The target was the Holliday junction resolvase of a Nitrososphaerales archaeon.

Target sequence: MVCLGSAYVRGRSAEYWVKGLLEDQGYLVIRSAASHTPIDLLAAKDGVRLAVQVKVKSRFTKEEKSELMKWAKHFEAKPILATKNRGRWVLKEVV

Starting nanobody, numbered sequentially along the chain: DVQLQASGGGSVQAGGSLRLSCVASQNLSPVVEMGWYRQVPGSQRERVALILGEVKHYAGSVEGRFTISRDNAKNSIYLQMNNLKPEDSAVYYCRADFRGSYWGQGTQVTVSS

Here is the predicted structure of the unmutated complex.
Amino acid sequence: MVCLGSAYVRGRSAEYWVKGLLEDQGYLVIRSAASHTPIDLLAAKDGVRLAVQVKVKSRFTKEEKSELMKWAKHFEAKPILATKNRGRWVLKEVV
Amino acid sequence: DVQLQASGGGSVQAGGSLRLSCVASQNLSPVVEMGWYRQVPGSQRERVALILGEVKHYAGSVEGRFTISRDNAKNSIYLQMNNLKPEDSAVYYCRADFRGSYWGQGTQVTVSS
């Protein structure tokens, strides 16, 4: 019971952490409240737009990739995957 | 409190190449955004290239000719500048963005016809 709340909070904590990392770089960041979209964070700075999906411990599926790229294209943003690799966050452009 | 040291400038003829280097005085996280800016006397500094993690962004005027890269082990970023043009002549500055902006001292690039 408590573990379900903890898992949900952990996923949201990762999104807030990545939001803070981008804000530290000077990006304005909006976090999506909807769980059914592929974009967890939408960030912008000086004409650069990032559509970010945050993944903690699950695989990034082909379906998720396709949806992120579709949404990023419509926002005219770079599709970005943020993953935690050996204790460090890594941001990659999805191609 | 981060100091950035830019180097690698010089004089080349149009069509030539240069490689700029910028080393940070401290170990910076791979997710700290770094980049190159340039300034011609009488103008504002303009963005040339940015790197955030593995994500790169270029000004339209240099895309396809310039490549930004990062070596985290050396706390460094680089700008490989190919097919240089006279309009690329400027003082080039490196910058790191982490709770504010940190600027290196400039390195002069001069491209002659």

All structures and binding effects here were model predictions, and experiments might show otherwise.

## Design 1: V32N

The first swap, V32N, replaced a CDR1 valine that only grazed the target's Q25. It was predicted to destabilize the complex, and the starting nanobody remained the current lead. No reliable pose emerged. So faint a contact hardly explained the loss, though the valine may have helped support its own loop.

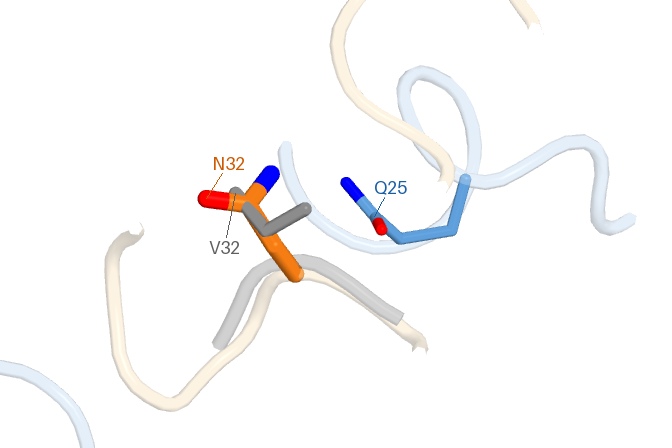
V32N beside the target's Q25, with the old side chain in gray, the new one in orange and target residues in blue. These views use one predicted model apiece and draw its polar contacts as dashes; the discussion ignores those that don't recur across predictions.

## Design 2: E33D

E33D shortened a CDR1 glutamate that packed against the target's Q25 and Y27, hydrogen-bonded to Q25 through its backbone and also to Y27, and formed a salt bridge with K45. The prediction was a less stable complex, with no trustworthy pose. Since aspartate kept the charge, reach probably mattered here too.

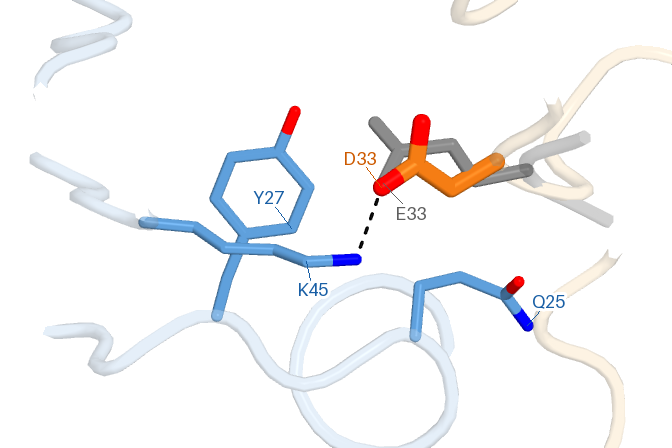
E33D with the target's Q25, Y27 and K45.

## Design 3: R99G

In CDR3, R99 lay against the target's D24, joined to it by a salt bridge and a backbone-to-backbone hydrogen bond. R99G was predicted to destabilize the complex, and the binder could not be placed with confidence. Glycine offered neither charge nor side-chain packing, and may also have loosened the loop.

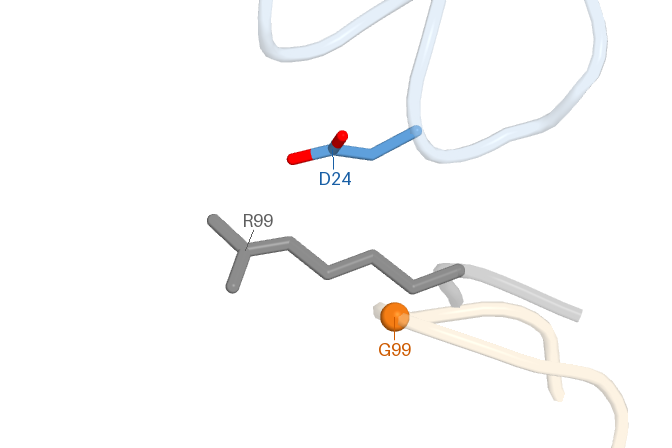
R99G beside the target's D24.

## Design 4: G53S

G53S added a small side chain in CDR2, where glycine had scarcely met the target's L91. A large predicted gain in stability made this design the current lead. S53 packed on L91 and hydrogen-bonded to its backbone. The binder's E54 gained packing on the target's V90, while its L52 lost contact with Y27. Serine probably suited this spot because it could satisfy an exposed backbone group of the target strand while taking little room.

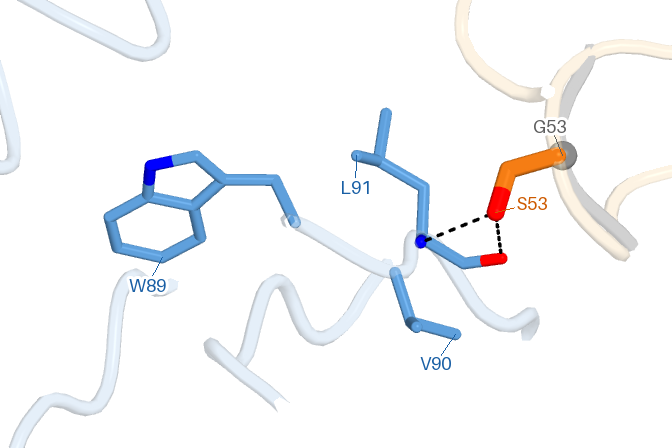
G53S with the target's W89, V90 and L91.

## Design 5: H57I

Farther along CDR2, H57 rested on the target's V48 and K78. H57I was predicted to stabilize the complex and joined G53S in the current lead. Isoleucine touched the same residues, although the binder's V31 lost packing on the target's W89, and its E33 on Q25. An aliphatic side chain plausibly matched the valine and the hydrocarbon stem of the lysine better than a polar ring had.

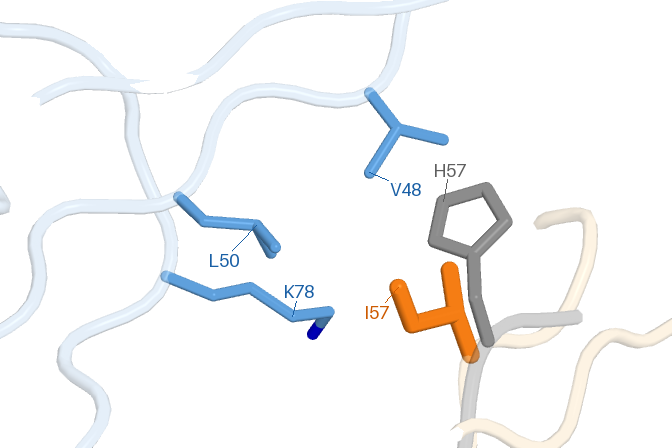
H57I with the target's V48, L50 and K78.

## Design 6: E54Q

E54Q neutralized a CDR2 glutamate that packed on the target's V90 and K92, shared a backbone hydrogen bond with L91 and formed a salt bridge with K92. Predicted stability was essentially unchanged, and the swap was not kept. Glutamine preserved everything but the salt bridge, and the binder's E33 regained packing on the target's Q25. The charge therefore seemed dispensable.

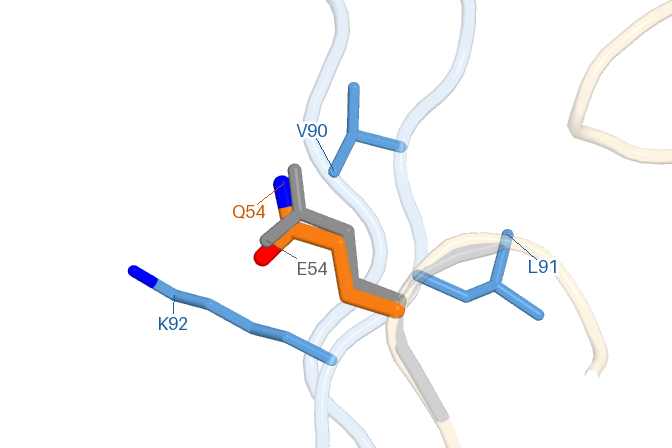
E54Q with the target's V90, L91 and K92.

## Design 7: E33Y

E33Y put an aromatic ring in place of the glutamate that bonded to the target's Q25, Y27 and K45. This was predicted to destabilize the complex severely, and no dependable pose was found. Tyrosine could not supply the salt bridge to K45 and was probably too bulky for this polar cluster.

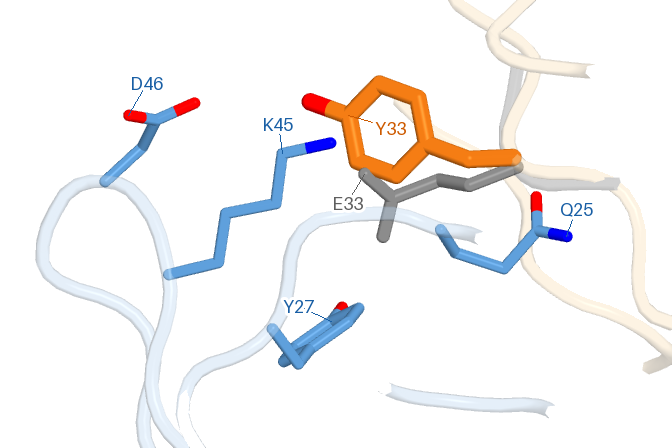
E33Y with the target's Q25, Y27, K45 and D46.

## Design 8: L50Y and R99V

L50Y enlarged a CDR2 residue that brushed the target's V48, while R99V removed the arginine paired with D24. Together they brought a steep fall in predicted stability. Y50 only skimmed the target's Y27 and V48. V99 kept the backbone bond to D24 but lost the salt bridge and packing, and the binder's F98 also slipped off D24. A new salt bridge from framework R47 to the target's D46 did not compensate. A looser hold on D24 was a plausible cause, but neither swap was tested alone.

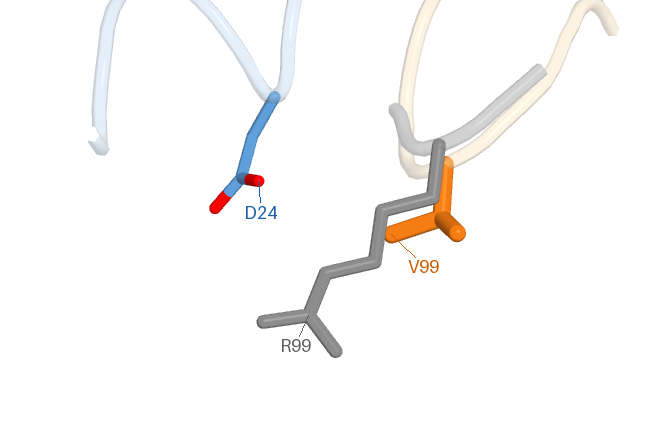
R99V beside the target's D24.

## Design 9: F98L

F98L exchanged the CDR3 ring that packed on the target's D24 for a smaller aliphatic group. The complex was predicted to be about as stable as before, and the current lead kept its phenylalanine. Leucine made only glancing contact with D24, suggesting that the ring's packing against this charged residue had contributed little.

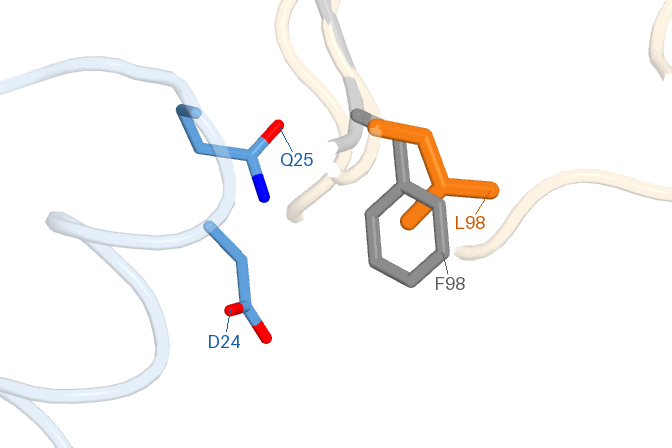
F98L with the target's D24 and Q25.

## Design 10: E33D and D97E

E33D shortened the acid bound to the target's Q25, Y27 and K45, while D97E lengthened a CDR3 acid that packed on Q25 and also formed a salt bridge with K45. The pair was predicted to destabilize the complex greatly.

This time D33 retained the glutamate's polar bonds and packed on Q25. E97 lay against Q25 and G26 but no longer paired with K45. Elsewhere, the binder's V31 reached the target's L21, and its Y37 hydrogen-bonded to D46. The lost salt bridge may have hurt, but E33D had already been unfavorable alone in an earlier design, so D97E could not take all the blame.

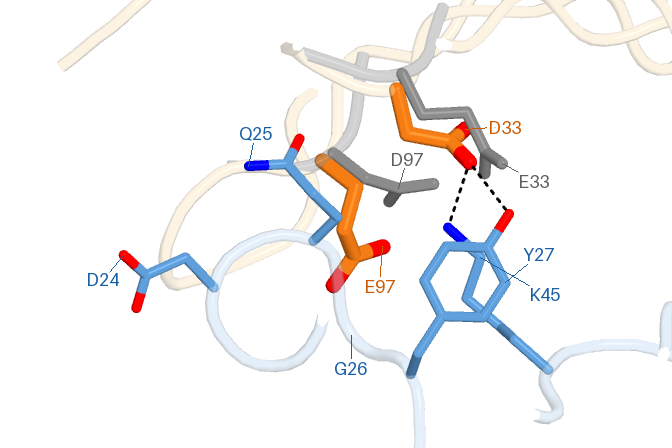
E33D and D97E with the target's D24, Q25, G26, Y27 and K45.

## Design 11: V31H

V31H altered a CDR1 residue whose backbone hydrogen-bonded to the target's Q25. Predicted stability fell, and the swap was dropped. Histidine nevertheless kept that bond, packed on L21 and W89, and hydrogen-bonded to the backbone of W89. These added contacts did not explain the result, though fitting or partly burying the ring may have carried a cost.

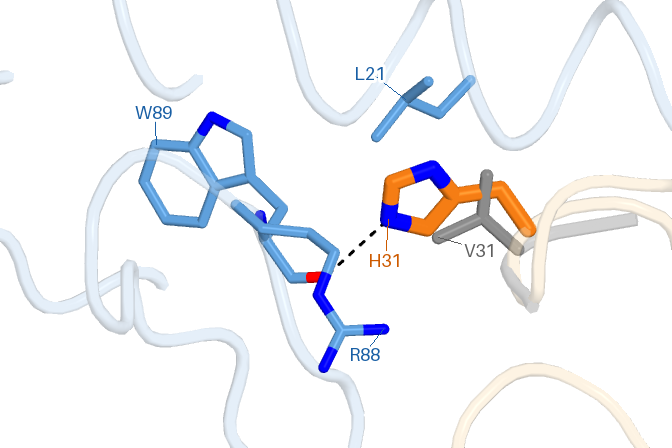
V31H with the target's L21, R88 and W89.

## Design 12: E54W

E54W introduced the largest side chain where glutamate ran along the target's V90, L91 and K92. It was predicted to destabilize the complex sharply, leaving no credible pose. Because glutamine had been tolerated, bulk was a likelier cause than loss of charge.

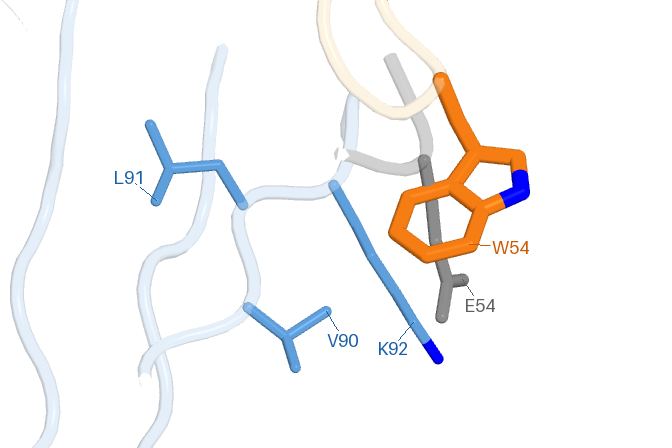
E54W with the target's V90, L91 and K92.

## Design 13: V31N and D97Q

V31N replaced the valine whose backbone bonded to the target's Q25, and D97Q replaced the aspartate that packed on Q25 and paired with K45. The combination was predicted to stabilize the complex, and both swaps entered the current lead alongside G53S and H57I.

N31 kept the bond to Q25, packed on L21 and hydrogen-bonded to the backbone of W89. Q97 still packed on Q25, gained a hydrogen bond to its backbone, and held K45 by a hydrogen bond instead of a salt bridge. The binder's E33 packed on Q25 again. Amides can both donate and accept hydrogen bonds, which may have suited these sites, but the credit could not be divided. Histidine at position 31 had made similar contacts without benefit, so the W89 bond alone was no guarantee.

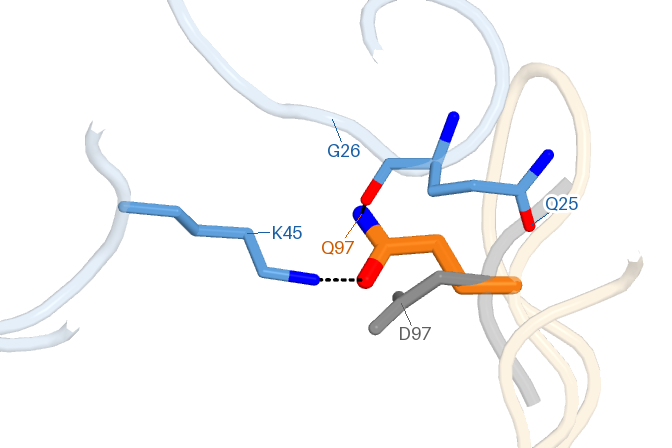
D97Q with the target's Q25, G26 and K45.

## Design 14: E54V

In the new current lead, E54 packed on the target's V90 and K92 and shared a backbone bond with L91. With E54V, the complex was predicted to be far less stable. Only the packing on K92 survived. Taken with the glutamine and tryptophan results, this suggested that a long, slender, polar side chain best allowed the two backbones to meet.

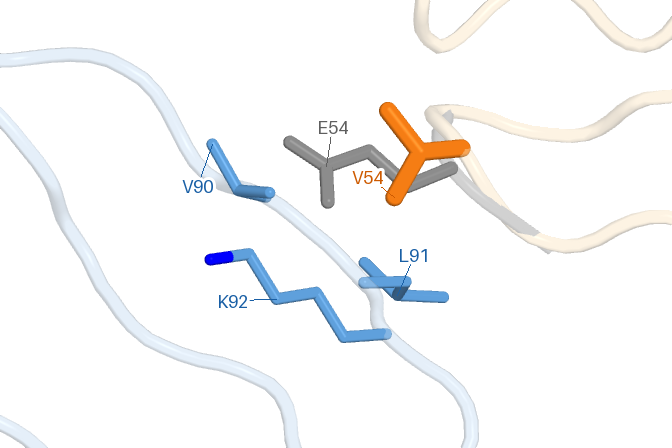
E54V with the target's V90, L91 and K92.

## Design 15: E33L and R99Y

E33L removed the acid engaged with the target's Q25, Y27 and K45, and R99Y removed the base engaged with D24. The predicted destabilization was large, and no convincing pose remained. Neither replacement could form a salt bridge, a likely reason for the loss, although their separate effects were unknown.

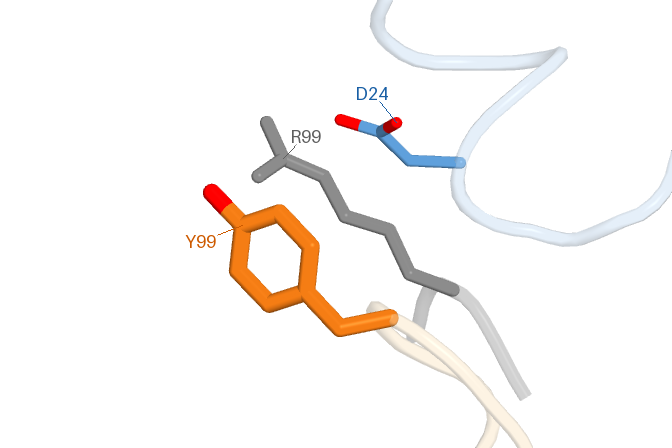
R99Y beside the target's D24, with the variant laid onto the earlier design's pose.

## Design 16: S53M

S53M replaced the serine that packed on the target's L91 and bonded to its backbone. The swap was predicted to destabilize the complex. Methionine spread across L21, W89, V90 and L91, but the bond to L91 disappeared, as did the one from the binder's N31 to W89. Wider hydrophobic contact apparently could not repay the loss of hydrogen bonds to the strand.

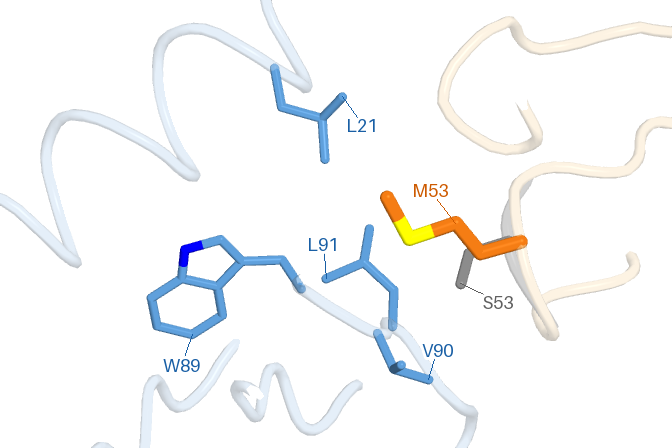
S53M with the target's L21, W89, V90 and L91.

## Design 17: P30I

P30I changed a CDR1 proline that lay just within reach of the target's R88. It made no appreciable difference to predicted stability and was not carried forward. Isoleucine packed on R88, while the binder's L52 lost its packing on L91, so gain and loss may have cancelled.

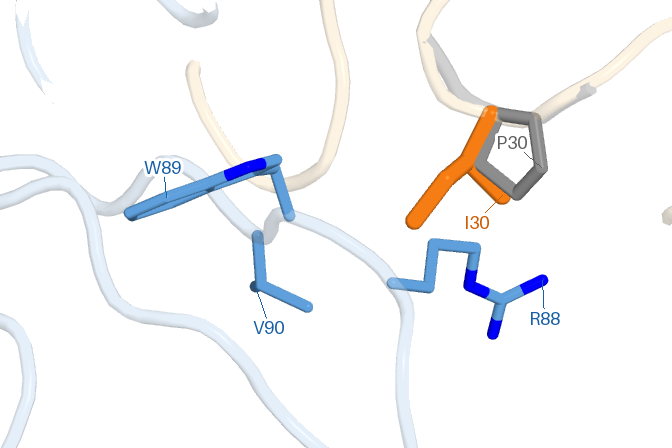
P30I with the target's R88, W89 and V90.

## Design 18: L52Y

L52Y enlarged the CDR2 leucine that packed on the target's L91. Predicted stability dropped heavily, and the pose became uncertain. Tyrosine's longer, rigid side chain and polar tip probably fitted poorly where a compact aliphatic group had sat.

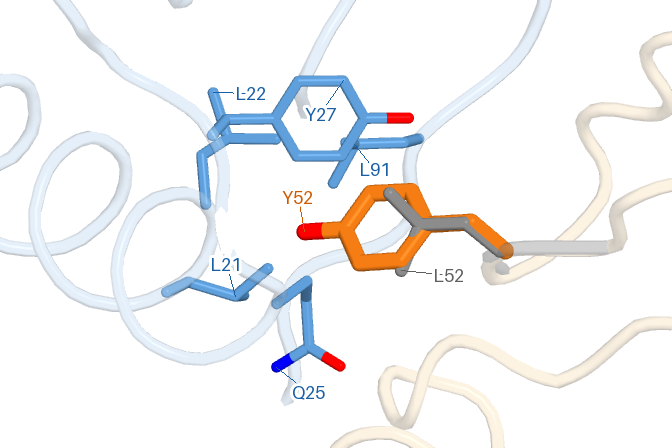
L52Y with the target's L21, L22, Q25, Y27 and L91, with the variant laid onto the earlier design's pose.

## Design 19: S53W

S53W placed a bulky ring system where serine had packed and hydrogen-bonded against the target's L91. It was predicted to destabilize the complex strongly. Tryptophan packed on W89, V90 and L91 but lost the bond to L91. The binder's N31 also lost its bond to W89, and its L52 came away from L91. New contacts from the binder's Q26, N27 and S29 to the target's L4, C3 and G5, respectively, did not make up for this. As with methionine, size seemed to disrupt the close fit along the strand.

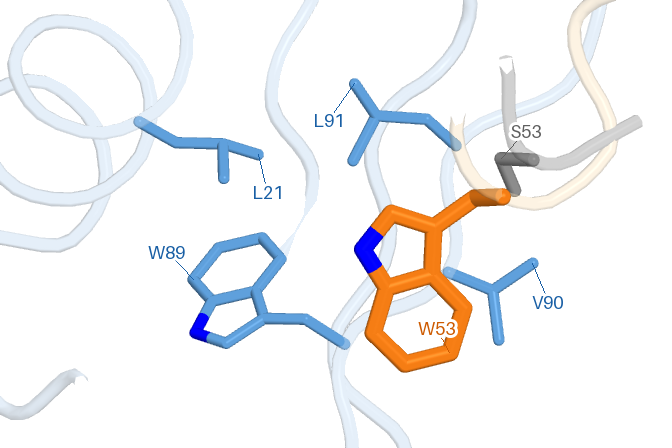
S53W with the target's L21, W89, V90 and L91.

## What the target favored

The best design overall was design 13, carrying V31N, G53S, H57I and D97Q. It was predicted to form a far more stable complex than the starting nanobody, with a confidently modelled interface.

Final sequence: DVQLQASGGGSVQAGGSLRLSCVASQNLSPNVEMGWYRQVPGSQRERVALILSEVKIYAGSVEGRFTISRDNAKNSIYLQMNNLKPEDSAVYYCRAQFRGSYWGQGTQVTVSS

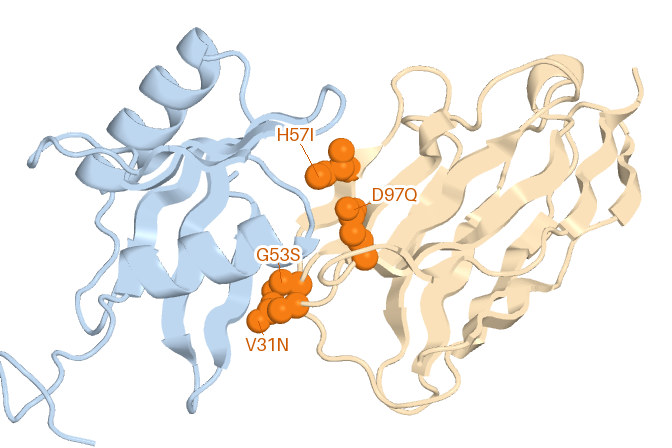
The whole final complex, with the target in pale blue, the binder in pale orange and the side chains that differed from the start as orange spheres.

Along the target strand from W89 to K92, the predictions favored a close fit to the backbone. In the binder, this meant a small hydrogen-bonding serine at 53, a slender glutamate or glutamine at 54, and leucine rather than tyrosine at 52. V55, never varied, packed on the target's I80, L91 and K92, and aliphatic isoleucine at 57 suited V48 and K78.

Around the target's D24, Q25, Y27 and K45, they favored polar partners of the proper length: glutamate at binder position 33, arginine at 99, and the amides N31 and Q97, which were supported only as a pair. Positions 30 and 98 each tolerated an aliphatic replacement, whereas 32 did better with valine than asparagine.

The changes to avoid, by these predictions, were bulky side chains at 52 to 54, valine at 54, histidine at 31, and replacing E33 or R99. Extra packing counted for little when it came at the expense of hydrogen bonds to the target's backbone.